# Side-chain preferences of a helical minibinder against KhpA

An exposed phenylalanine was the most distinctive residue of the site studied on KhpA, a bacterial RNA-binding protein. Its ring projected from a helical surface of leucines, isoleucines and valine, bordered by polar and charged side chains.

The target sequence was: MNIIITVQELLEFILQHIVKHPDSIDIQKEESEEGNVVTFTAKIHPEDIALVIGKGGKTVKSIRNLLNVIALQEKKRILLNVKEAEEKD

The starting binder, of 92 residues, was: SEELRDNAAFLRRVLRGLKPVAEFGVKDPRERRRMRRKVLRLLDRVERIRTERDYQRVALALLRYFQELMAIAPEGFENAEEIFERAREAEQ

A model of the two together, with the target as the first chain:
């Protein structure tokens, strides 16, 4: 449990460092019934999607790889979905 | 391989983002110097990554550094945009 909290905080830091609109970042966490798969959905400002994905998808692949090296310490798997943030209110 | 180089370059990018949090977010001068030395050593280790195992070891060390920095300077993470701005000004 504590490792997943740290992973979410690290993911948030990484995204804040990369994007131009850090105030638009929203990360949702969902765990599988067995607790061994954790899915993060990161909602990102539309202008920042290309920065998070990176050329050829290299940036998002590196993010996934880093998070999963960490998750393996607790025998978990991380799934990361990147989506456009929607305007609300 | 190309994938390993991309992943190592990404670790460097993350550590470069953590460095200003240590420099501007840690209030105690002794702890600030200690945390700055640690991030510089991690950046040096990134440059020596040659294998997937090297990458994994540095990635886990990055996590431990991140955890320690959060514990010492939680407010540095709450004001990340301000910290990154100060870091850009200092690099001139």
């Amino acid at each position: 449990m504590n490792i997943i909290i740290t992973v979410q905080e690290l993911l948030e830091f990484i995204l804040q460092h990369i994007v131009k609109h850090p105030d638009s970042i929203d990360i949702q966490k969902e765990e599988s019934e067995e607790g061994n798969v954790v899915t993060f959905t990161a909602k990102i400002h539309p202008e920042d999607i290309a920065l998070v994905i990176g050329k050829g998808g290299k940036t998002v692949k590196s993010i996934r790889n880093l998070l999963n090296v960490i998750a393996l310490q607790e025998k978990k798997r991380i799934l990361l979905n990147v989506k456009e943030a929607e305007e609300k209110d | 391989s190309e994938e390993l180089r991309d992943n190592a370059a990404f670790l460097r990018r993350v550590l470069r983002g953590l460095k200003p949090v240590a420099e501007f977010g840690v209030k105690d001068p002794r702890e600030r110097r200690r945390m700055r030395r640690k991030v510089l050593r991690l950046l040096d280790r990134v440059e020596r990554i040659r294998t997937e195992r090297d990458y994994q070891r540095v990635a886990l060390a990055l996590l431990r550094y991140f955890q320690e920095l959060m514990a010492i300077a939680p407010e540095g993470f709450e004001n990340a945009e301000e910290i990154f701005e100060r870091a850009r000004e200092a690099e001139q």

All structures and outcomes described here were predicted by computation, and none was tested by experiment.

The binder approached mainly through its first and third helices, with support from the fourth. Each design was made from, and compared with, the best one so far, called the working design.

## 1. Position 17

The first design had alanine in place of Gly17, a residue of the binder's first helix that only grazed the target's Phe13 and His17. Alanine appeared to improve predicted binding and was carried forward. Its methyl group rested against both target rings, although the binder's Leu60 lost touch with the target's Val69. The methyl probably filled a small gap, and alanine's greater helix propensity may also have helped.

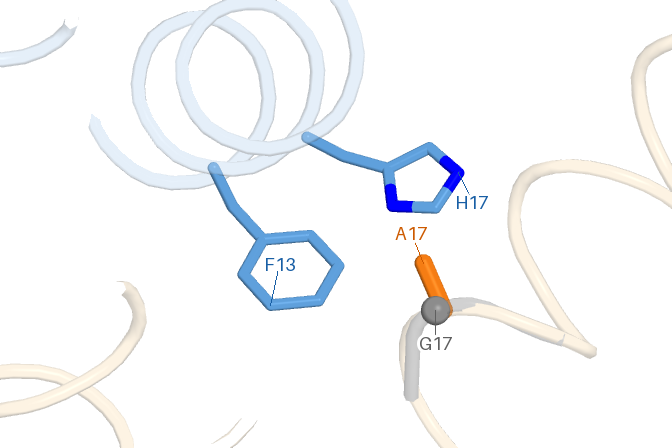
Alanine in place of Gly17 beside the target's Phe13 and His17, with the old side chain in gray, the new one in orange and target residues in blue. Throughout, dashed lines are the polar contacts of just the one model drawn; a bond that most other predictions lack is treated as absent in the text.

## 2. Position 47

Aspartate was put in place of Glu47, which lay in the binder's second helix without lasting contact with the target. The modelled hold was neither tighter nor looser, and the working design stood. Aspartate was equally uninvolved, so shortening this acidic side chain presumably mattered little to the interface.

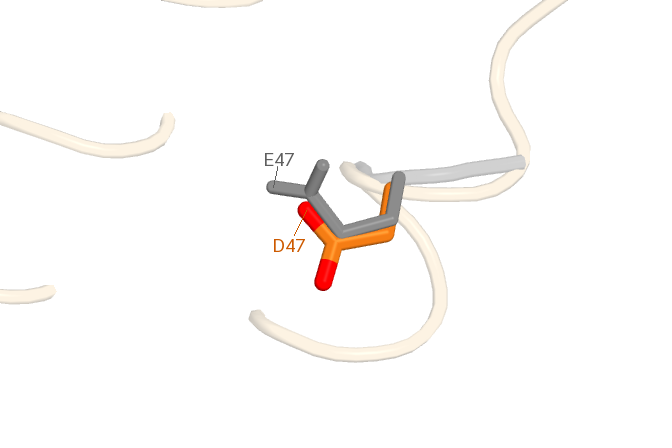
Aspartate in place of Glu47, with no target residue near enough to be drawn.

## 3. Position 66

Isoleucine was introduced in place of Phe66, whose ring extended from the binder's third helix across the target's Thr6, Glu9, Leu10 and Phe13. The substitution greatly reduced predicted affinity. Isoleucine reached only Thr6 and Leu10. Nearby, the binder's Leu62 shifted from the target's Leu10 to Leu66, and its Tyr55 left the target's Val69. The shorter reach and the rearrangement around it may together have been responsible.

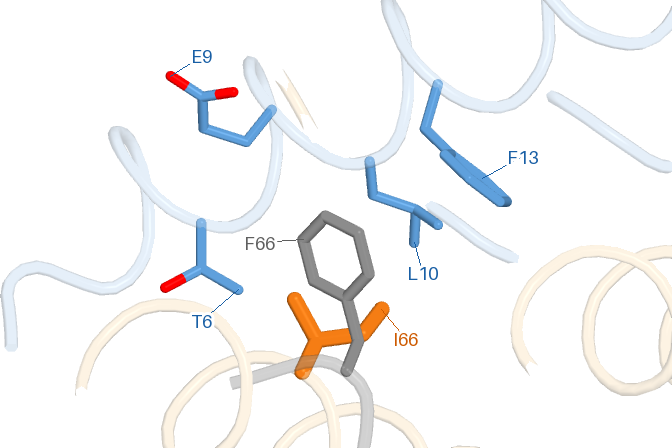
Isoleucine in place of Phe66, with the target's Thr6, Glu9, Leu10 and Phe13.

## 4. Positions 55 and 84

This design combined lysine in place of Tyr55 with isoleucine in place of Phe84. From the binder's third helix, Tyr55 had hydrogen-bonded to the target's Asn65 and leaned on Val69; from the fourth, Phe84 had met the target's Phe13, Gln16 and His17. Against the working design, the pair likely lost heavily on binding. The binder docked differently, with Lys55 at the target's His17 and Ile84 at its Leu72. Removing rings from separate parts of the interface may have undermined the original orientation, but their effects could not be separated.

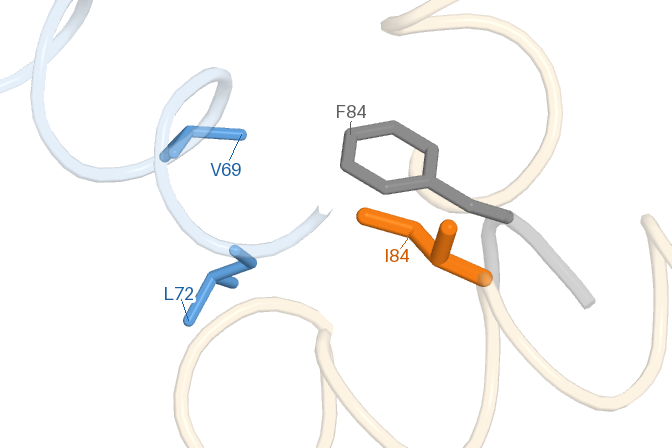
Isoleucine in place of Phe84 near the target's Val69 and Leu72, with the old binder laid onto the new pose.

## 5. Position 60

Isoleucine was tried in place of Leu60, a third-helix residue lying against the target's Gln73. This left predicted binding much as it was, and leucine was retained. Isoleucine kept the Gln73 contact, suggesting that either aliphatic shape suited this edge of the site. A salt bridge also appeared between the binder's Asp6 and the target's Lys58, without evident benefit.

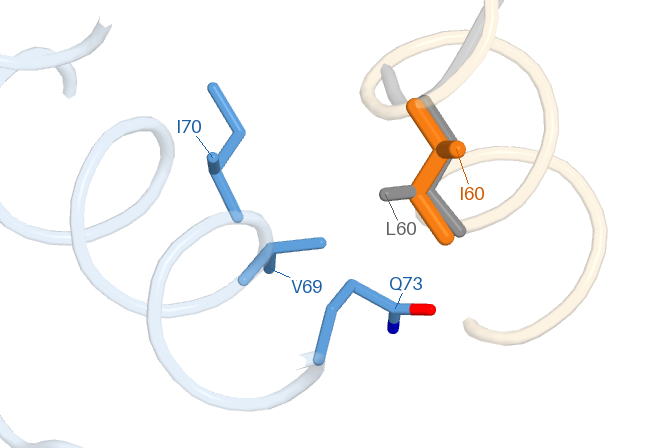
Isoleucine in place of Leu60, with the target's Val69, Ile70 and Gln73.

## 6. Positions 55 and 67

The binder's third helix received threonine in place of Tyr55 and histidine in place of Gln67. The tyrosine had engaged the target's Asn65 and Val69, and the glutamine its Thr6. Together the substitutions appeared to impair modelled binding severely. In a different pose, Thr55 met the target's His17, while His67 touched its Lys58 and hydrogen-bonded to Ser62. Threonine retains a hydroxyl but lacks tyrosine's reach, a plausible reason for the shift, although histidine may have contributed.

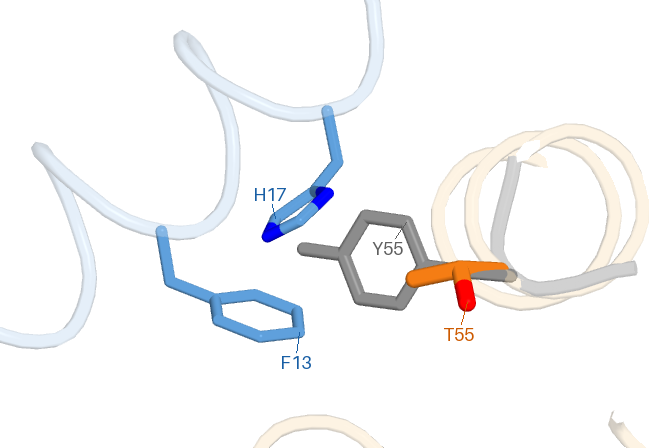
Threonine in place of Tyr55 near the target's Phe13 and His17, with the old binder laid onto the new pose.

## 7. Positions 63 and 66

Valine was used in place of both Leu63 and Phe66 in the binder. The leucine had touched the target's Thr6 and Ile70, and the phenylalanine its Thr6, Glu9, Leu10 and Phe13. The predicted hold was about the same, and the working design was kept. Val63 retained only Ile70, and Val66 only Thr6. Elsewhere, the binder's Asp6 paired with the target's Lys58, Arg13 met the target's His17, and Tyr55 hydrogen-bonded to the backbone of the target's Leu66. These contacts did not clearly explain why the pair was tolerated when isoleucine at position 66 was not, but the ring was evidently dispensable in some settings.

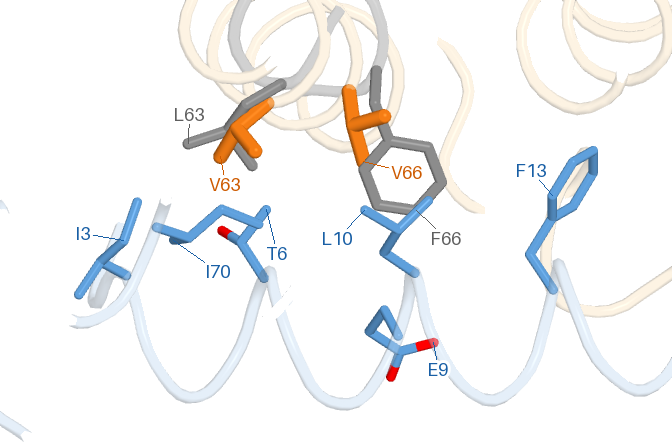
Valine in place of Leu63 and Phe66, with the target's Ile3, Thr6, Glu9, Leu10, Phe13 and Ile70.

## 8. Positions 7 and 81

This design had glutamine in place of Asn7 and aspartate in place of Glu81. In the binder's first helix, Asn7 had hydrogen-bonded to the target's Ser62 and rested against Asn65; in the fourth, Glu81 had sat near the target's like-charged Asp23. The substitutions reduced predicted affinity. Gln7 merely brushed Ser62 and Asn65, and the hydrogen bond from the binder's Tyr55 moved from Asn65 to the backbone of the target's Leu66. Asp81 touched the target's Pro22 but remained near Asp23. The longer amide may have fitted the polar network poorly, though it was not tested alone.

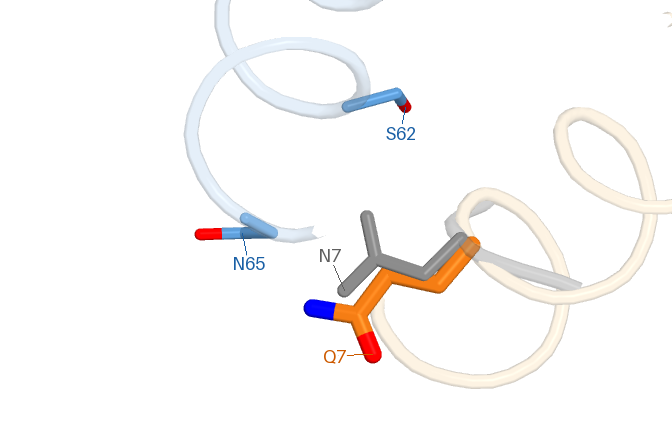
Glutamine in place of Asn7, with the target's Ser62 and Asn65.

## 9. Position 70

Phenylalanine was put in place of Met70, which reached from the binder's third helix to the target's Glu9. Against the working design it likely tied on binding, and it was not adopted. The ring also lay against Glu9, where a charged neighbour probably offered little reward for extra hydrophobic bulk.

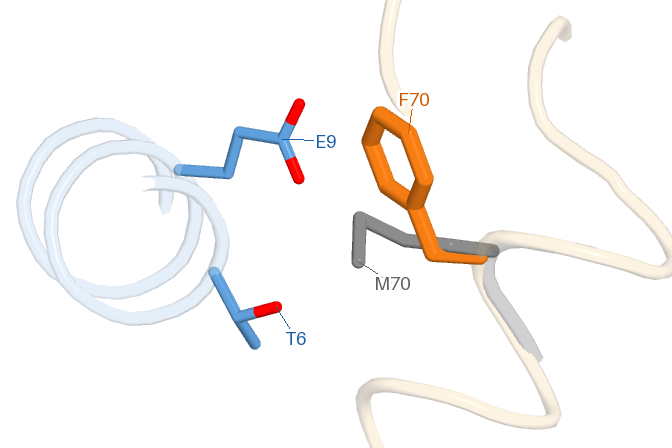
Phenylalanine in place of Met70, with the target's Thr6 and Glu9.

## 10. Positions 2 and 55

Methionine in place of Glu2 was combined with proline in place of Tyr55. The binder's Glu2 had formed a salt bridge with the target's Lys58, while Tyr55 had engaged its Asn65 and Val69. The pair greatly weakened predicted binding. The pose changed, and neither new residue held a lasting contact with the target. Every design lacking Tyr55 had now docked differently, which pointed to the tyrosine as an anchor, although each had carried a second substitution.

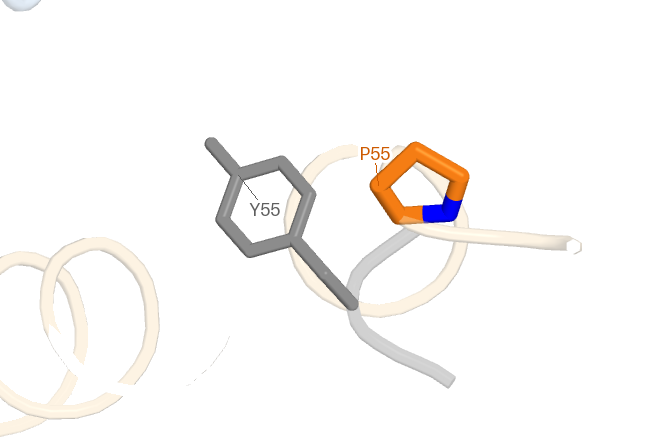
Proline in place of Tyr55, with the old binder laid onto the new pose and no target residue near enough to be drawn.

## 11. Position 18

Phenylalanine was introduced in place of Leu18, a first-helix residue resting on the target's Phe13. It appeared to impair modelled binding sharply. The binder settled into another pose, with Phe18 against the target's Leu10, Leu66, Val69 and Ile70. The rigid ring may not have fitted the space that leucine occupied, and its new hydrophobic neighbours did not compensate.

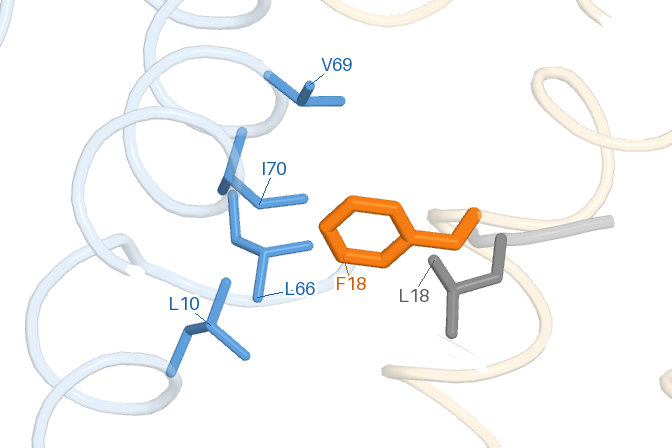
Phenylalanine in place of Leu18 among the target's Leu10, Leu66, Val69 and Ile70, with the old binder laid onto the new pose.

## 12. Position 7

Serine was tried in place of the binder's Asn7, which had hydrogen-bonded to the target's Ser62 and touched Asn65. The predicted hold became much looser. Ser7 bonded to Asn65 instead, as did the binder's Glu3, while Tyr55 exchanged Asn65 for the backbone of the target's Leu66. The glutamine design had likewise lost the hydrogen bonds from position 7 to Ser62 and from Tyr55 to Asn65. Asparagine therefore seemed to have the length and geometry that this network required.

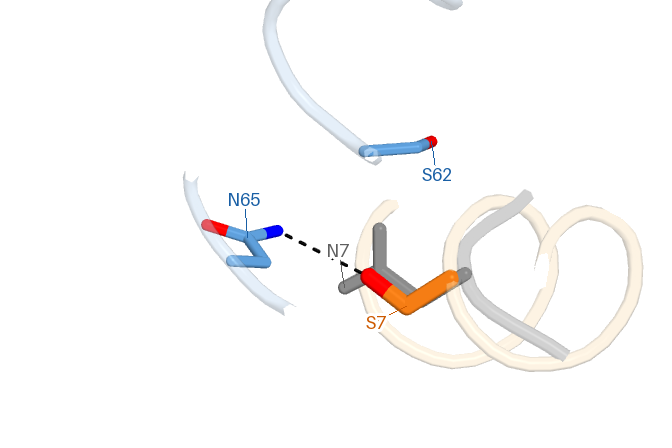
Serine in place of Asn7, with the target's Ser62 and Asn65.

## 13. Position 62

The binder's third helix received glutamine in place of Leu62, which had touched the target's Leu10. The substitution was roughly neutral with respect to predicted affinity and was not retained. Glutamine still met Leu10, perhaps because its methylene groups could stand in for part of the leucine. The binder's Leu11 lost the target's Leu66, while its Asn7 gained a hydrogen bond to the target's Asn65.

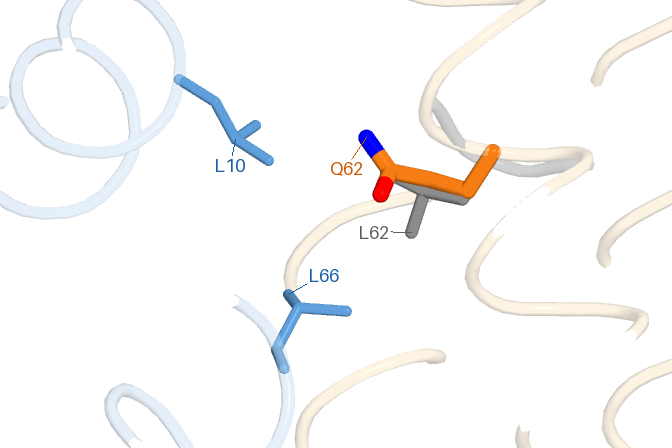
Glutamine in place of Leu62, with the target's Leu10 and Leu66.

## 14. Positions 70 and 81

This design paired lysine in place of Met70 with proline in place of Glu81. The binder's methionine had lain against the target's Glu9, and its glutamate near the target's Asp23. The pair likely won on binding and became the working design. Lys70 stayed against Glu9, Pro81 met the target's Pro22, and the binder's Leu60 regained the target's Val69. Lysine offered a complementary charge, though no salt bridge was seen, and proline removed a probable repulsion that aspartate had preserved. Either or both could have produced the gain.

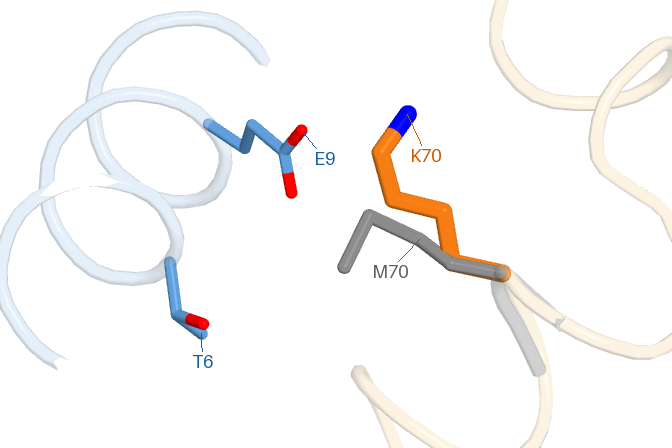
Lysine in place of Met70, with the target's Thr6 and Glu9.

## 15. Position 66

Leucine was put in place of the binder's Phe66, which spanned the target's Thr6, Glu9, Leu10 and Phe13. This weakened predicted binding. Leucine touched only Leu10, and the binder's Leu62 moved from the target's Leu10 to Leu66, just as it had with isoleucine. The tolerated double-valine design had not shown that shift, so disturbed neighbouring packing may have mattered more than loss of the ring itself.

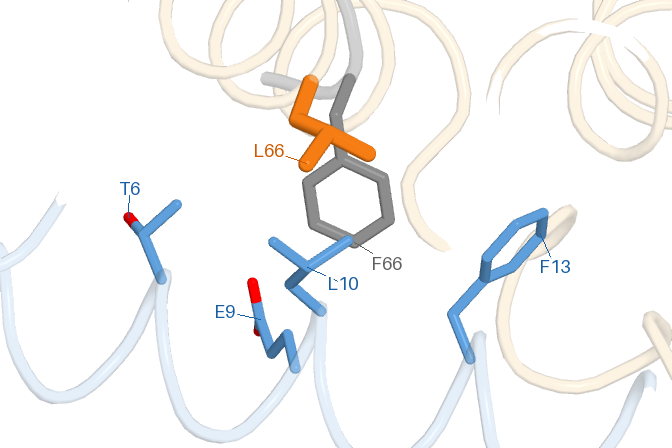
Leucine in place of Phe66, with the target's Thr6, Glu9, Leu10 and Phe13.

## 16. Positions 18 and 62

Arginine in place of Leu18 was combined with isoleucine in place of Leu62. These binder leucines had contacted the target's Phe13 and Leu10, respectively. The pair appeared to impair modelled binding. Arg18 still reached Phe13, but Ile62 had no lasting partner. The binder's Leu63 and Phe66 both left the target's Thr6, and Phe66 also left Glu9, despite new contacts from Lys70 and Phe77 to the target's Ile5. A charge in hydrophobic surroundings or the altered branching at position 62 could have unsettled the packing.

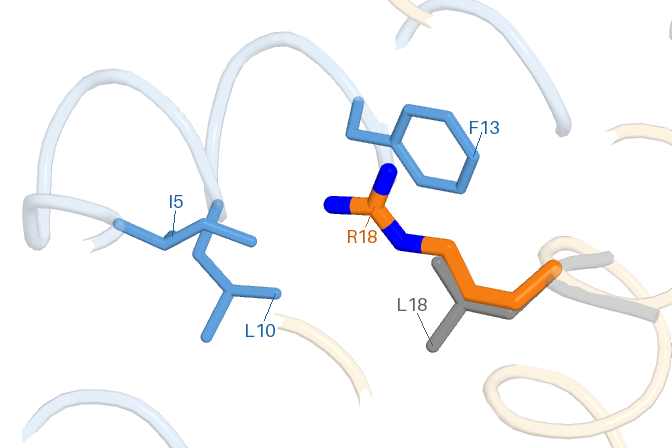
Arginine in place of Leu18, with the target's Ile5, Leu10 and Phe13.

## 17. Position 77

Leucine was tried in place of Phe77, which leaned from the binder's fourth helix onto the target's Phe13. The predicted hold was essentially unchanged, and the working design stood. Leucine preserved the contact, and the binder's Pro81 additionally reached the target's Gln16. Hydrophobic cover seemed sufficient here without a second ring.

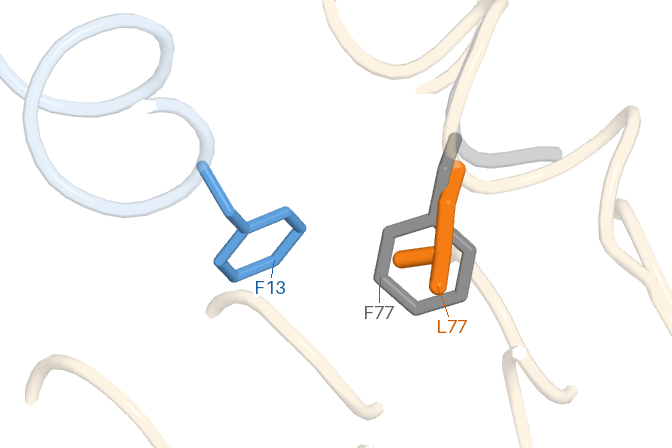
Leucine in place of Phe77, with the target's Phe13.

## 18. Positions 6 and 10

The binder's first helix received glutamate in place of Asp6 and tryptophan in place of Phe10. The aspartate had touched the target's Lys58, and the phenylalanine had nestled among its Ile14, Ser62 and Ile63. The substitutions reduced predicted affinity. Glu6 formed a salt bridge with Lys58, and Trp10 extended its contacts to the target's Ile18 and Thr59, while the binder's Leu60 lost the target's Val69. The larger ring may have strained the fit, but it was not tested alone, and the added contacts did not explain the decline.

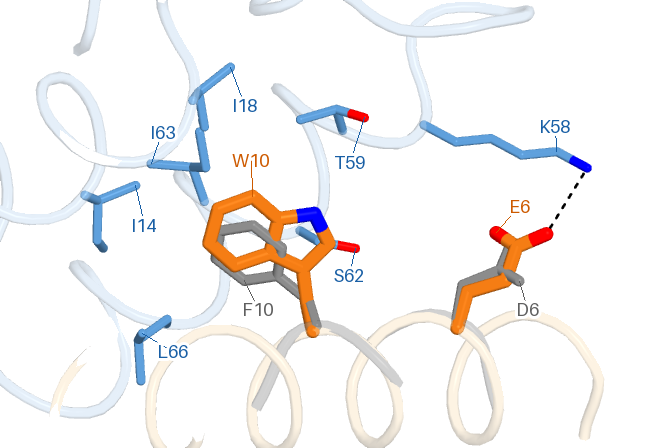
Tryptophan in place of Phe10 and glutamate in place of Asp6, with the target's Ile14, Ile18, Lys58, Thr59, Ser62, Ile63 and Leu66.

## 19. Positions 10 and 17

This design had tyrosine in place of Phe10 and aspartate in place of Ala17. The binder's phenylalanine had met the target's Ile14, Ser62 and Ile63, and its alanine the target's Phe13 and His17. Against the working design, the pair likely lost on binding. Both new residues kept those partners, but the binder's Pro81 left the target's Pro22 and its Phe84 left Phe13. Burying a hydroxyl or a carboxylate against largely nonpolar surfaces may have been costly, and either could have been responsible.

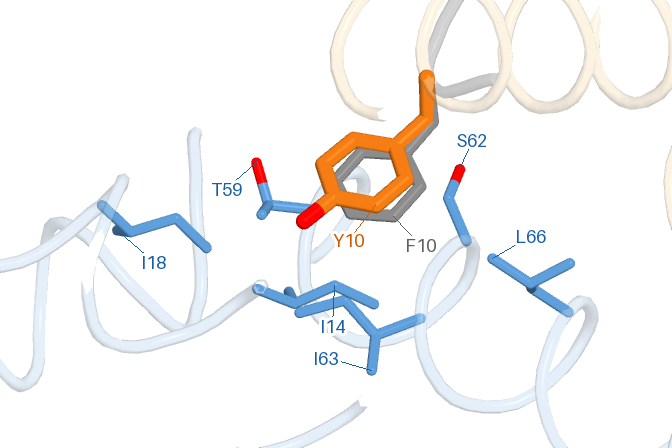
Tyrosine in place of Phe10, with the target's Ile14, Ile18, Thr59, Ser62, Ile63 and Leu66.

## The best design and the preferences of the site

The best design was the fourteenth, with alanine in place of Gly17, lysine in place of Met70 and proline in place of Glu81. It was predicted to bind far better than the starting binder, through a confidently modelled interface.

Its sequence was: SEELRDNAAFLRRVLRALKPVAEFGVKDPRERRRMRRKVLRLLDRVERIRTERDYQRVALALLRYFQELKAIAPEGFENAPEIFERAREAEQ

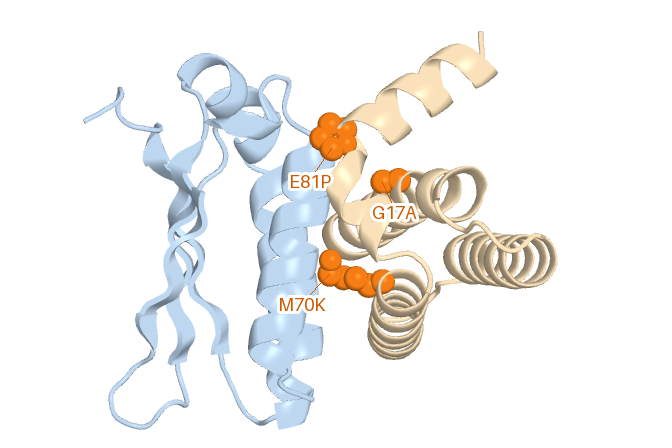
The whole final complex, with the target in pale blue, the binder in pale orange and the side chains that differ from the start as orange spheres.

The predictions favoured a close-fitting nonpolar enclosure around the target's Phe13, formed by the binder's Ala17, Leu18, Val21, Phe66, Phe77, Ala80 and Phe84. Alanine was preferred to glycine at position 17, and leucine was the best residue tried at 18. Phenylalanine was the safest choice at 66, where smaller side chains were tolerated only in the double-valine design. It was also favoured at 10, against the target's Ile14 and Ile63, although the alternatives there were tried only in pairs.

At the target's Ser62 and Asn65, the predictions favoured the binder's Asn7 and Tyr55, which supplied well-placed hydrogen bonds and, through the tyrosine ring, cover for the target's Val69. At the rim, they favoured lysine at 70 beside the target's Glu9 together with proline at 81, near its Pro22 and Asp23. Positions 47, 60 and 77 accepted conservative substitutions, and 62 accepted glutamine.

The modelled results argued against removing Tyr55, changing the length of Asn7, placing a ring at position 18, or adding bulk or polarity to the snug contacts at 10 and 17. Extra salt bridges and wider contacts did not reliably help, and the favoured designs were those that refined the fit while preserving the original pose.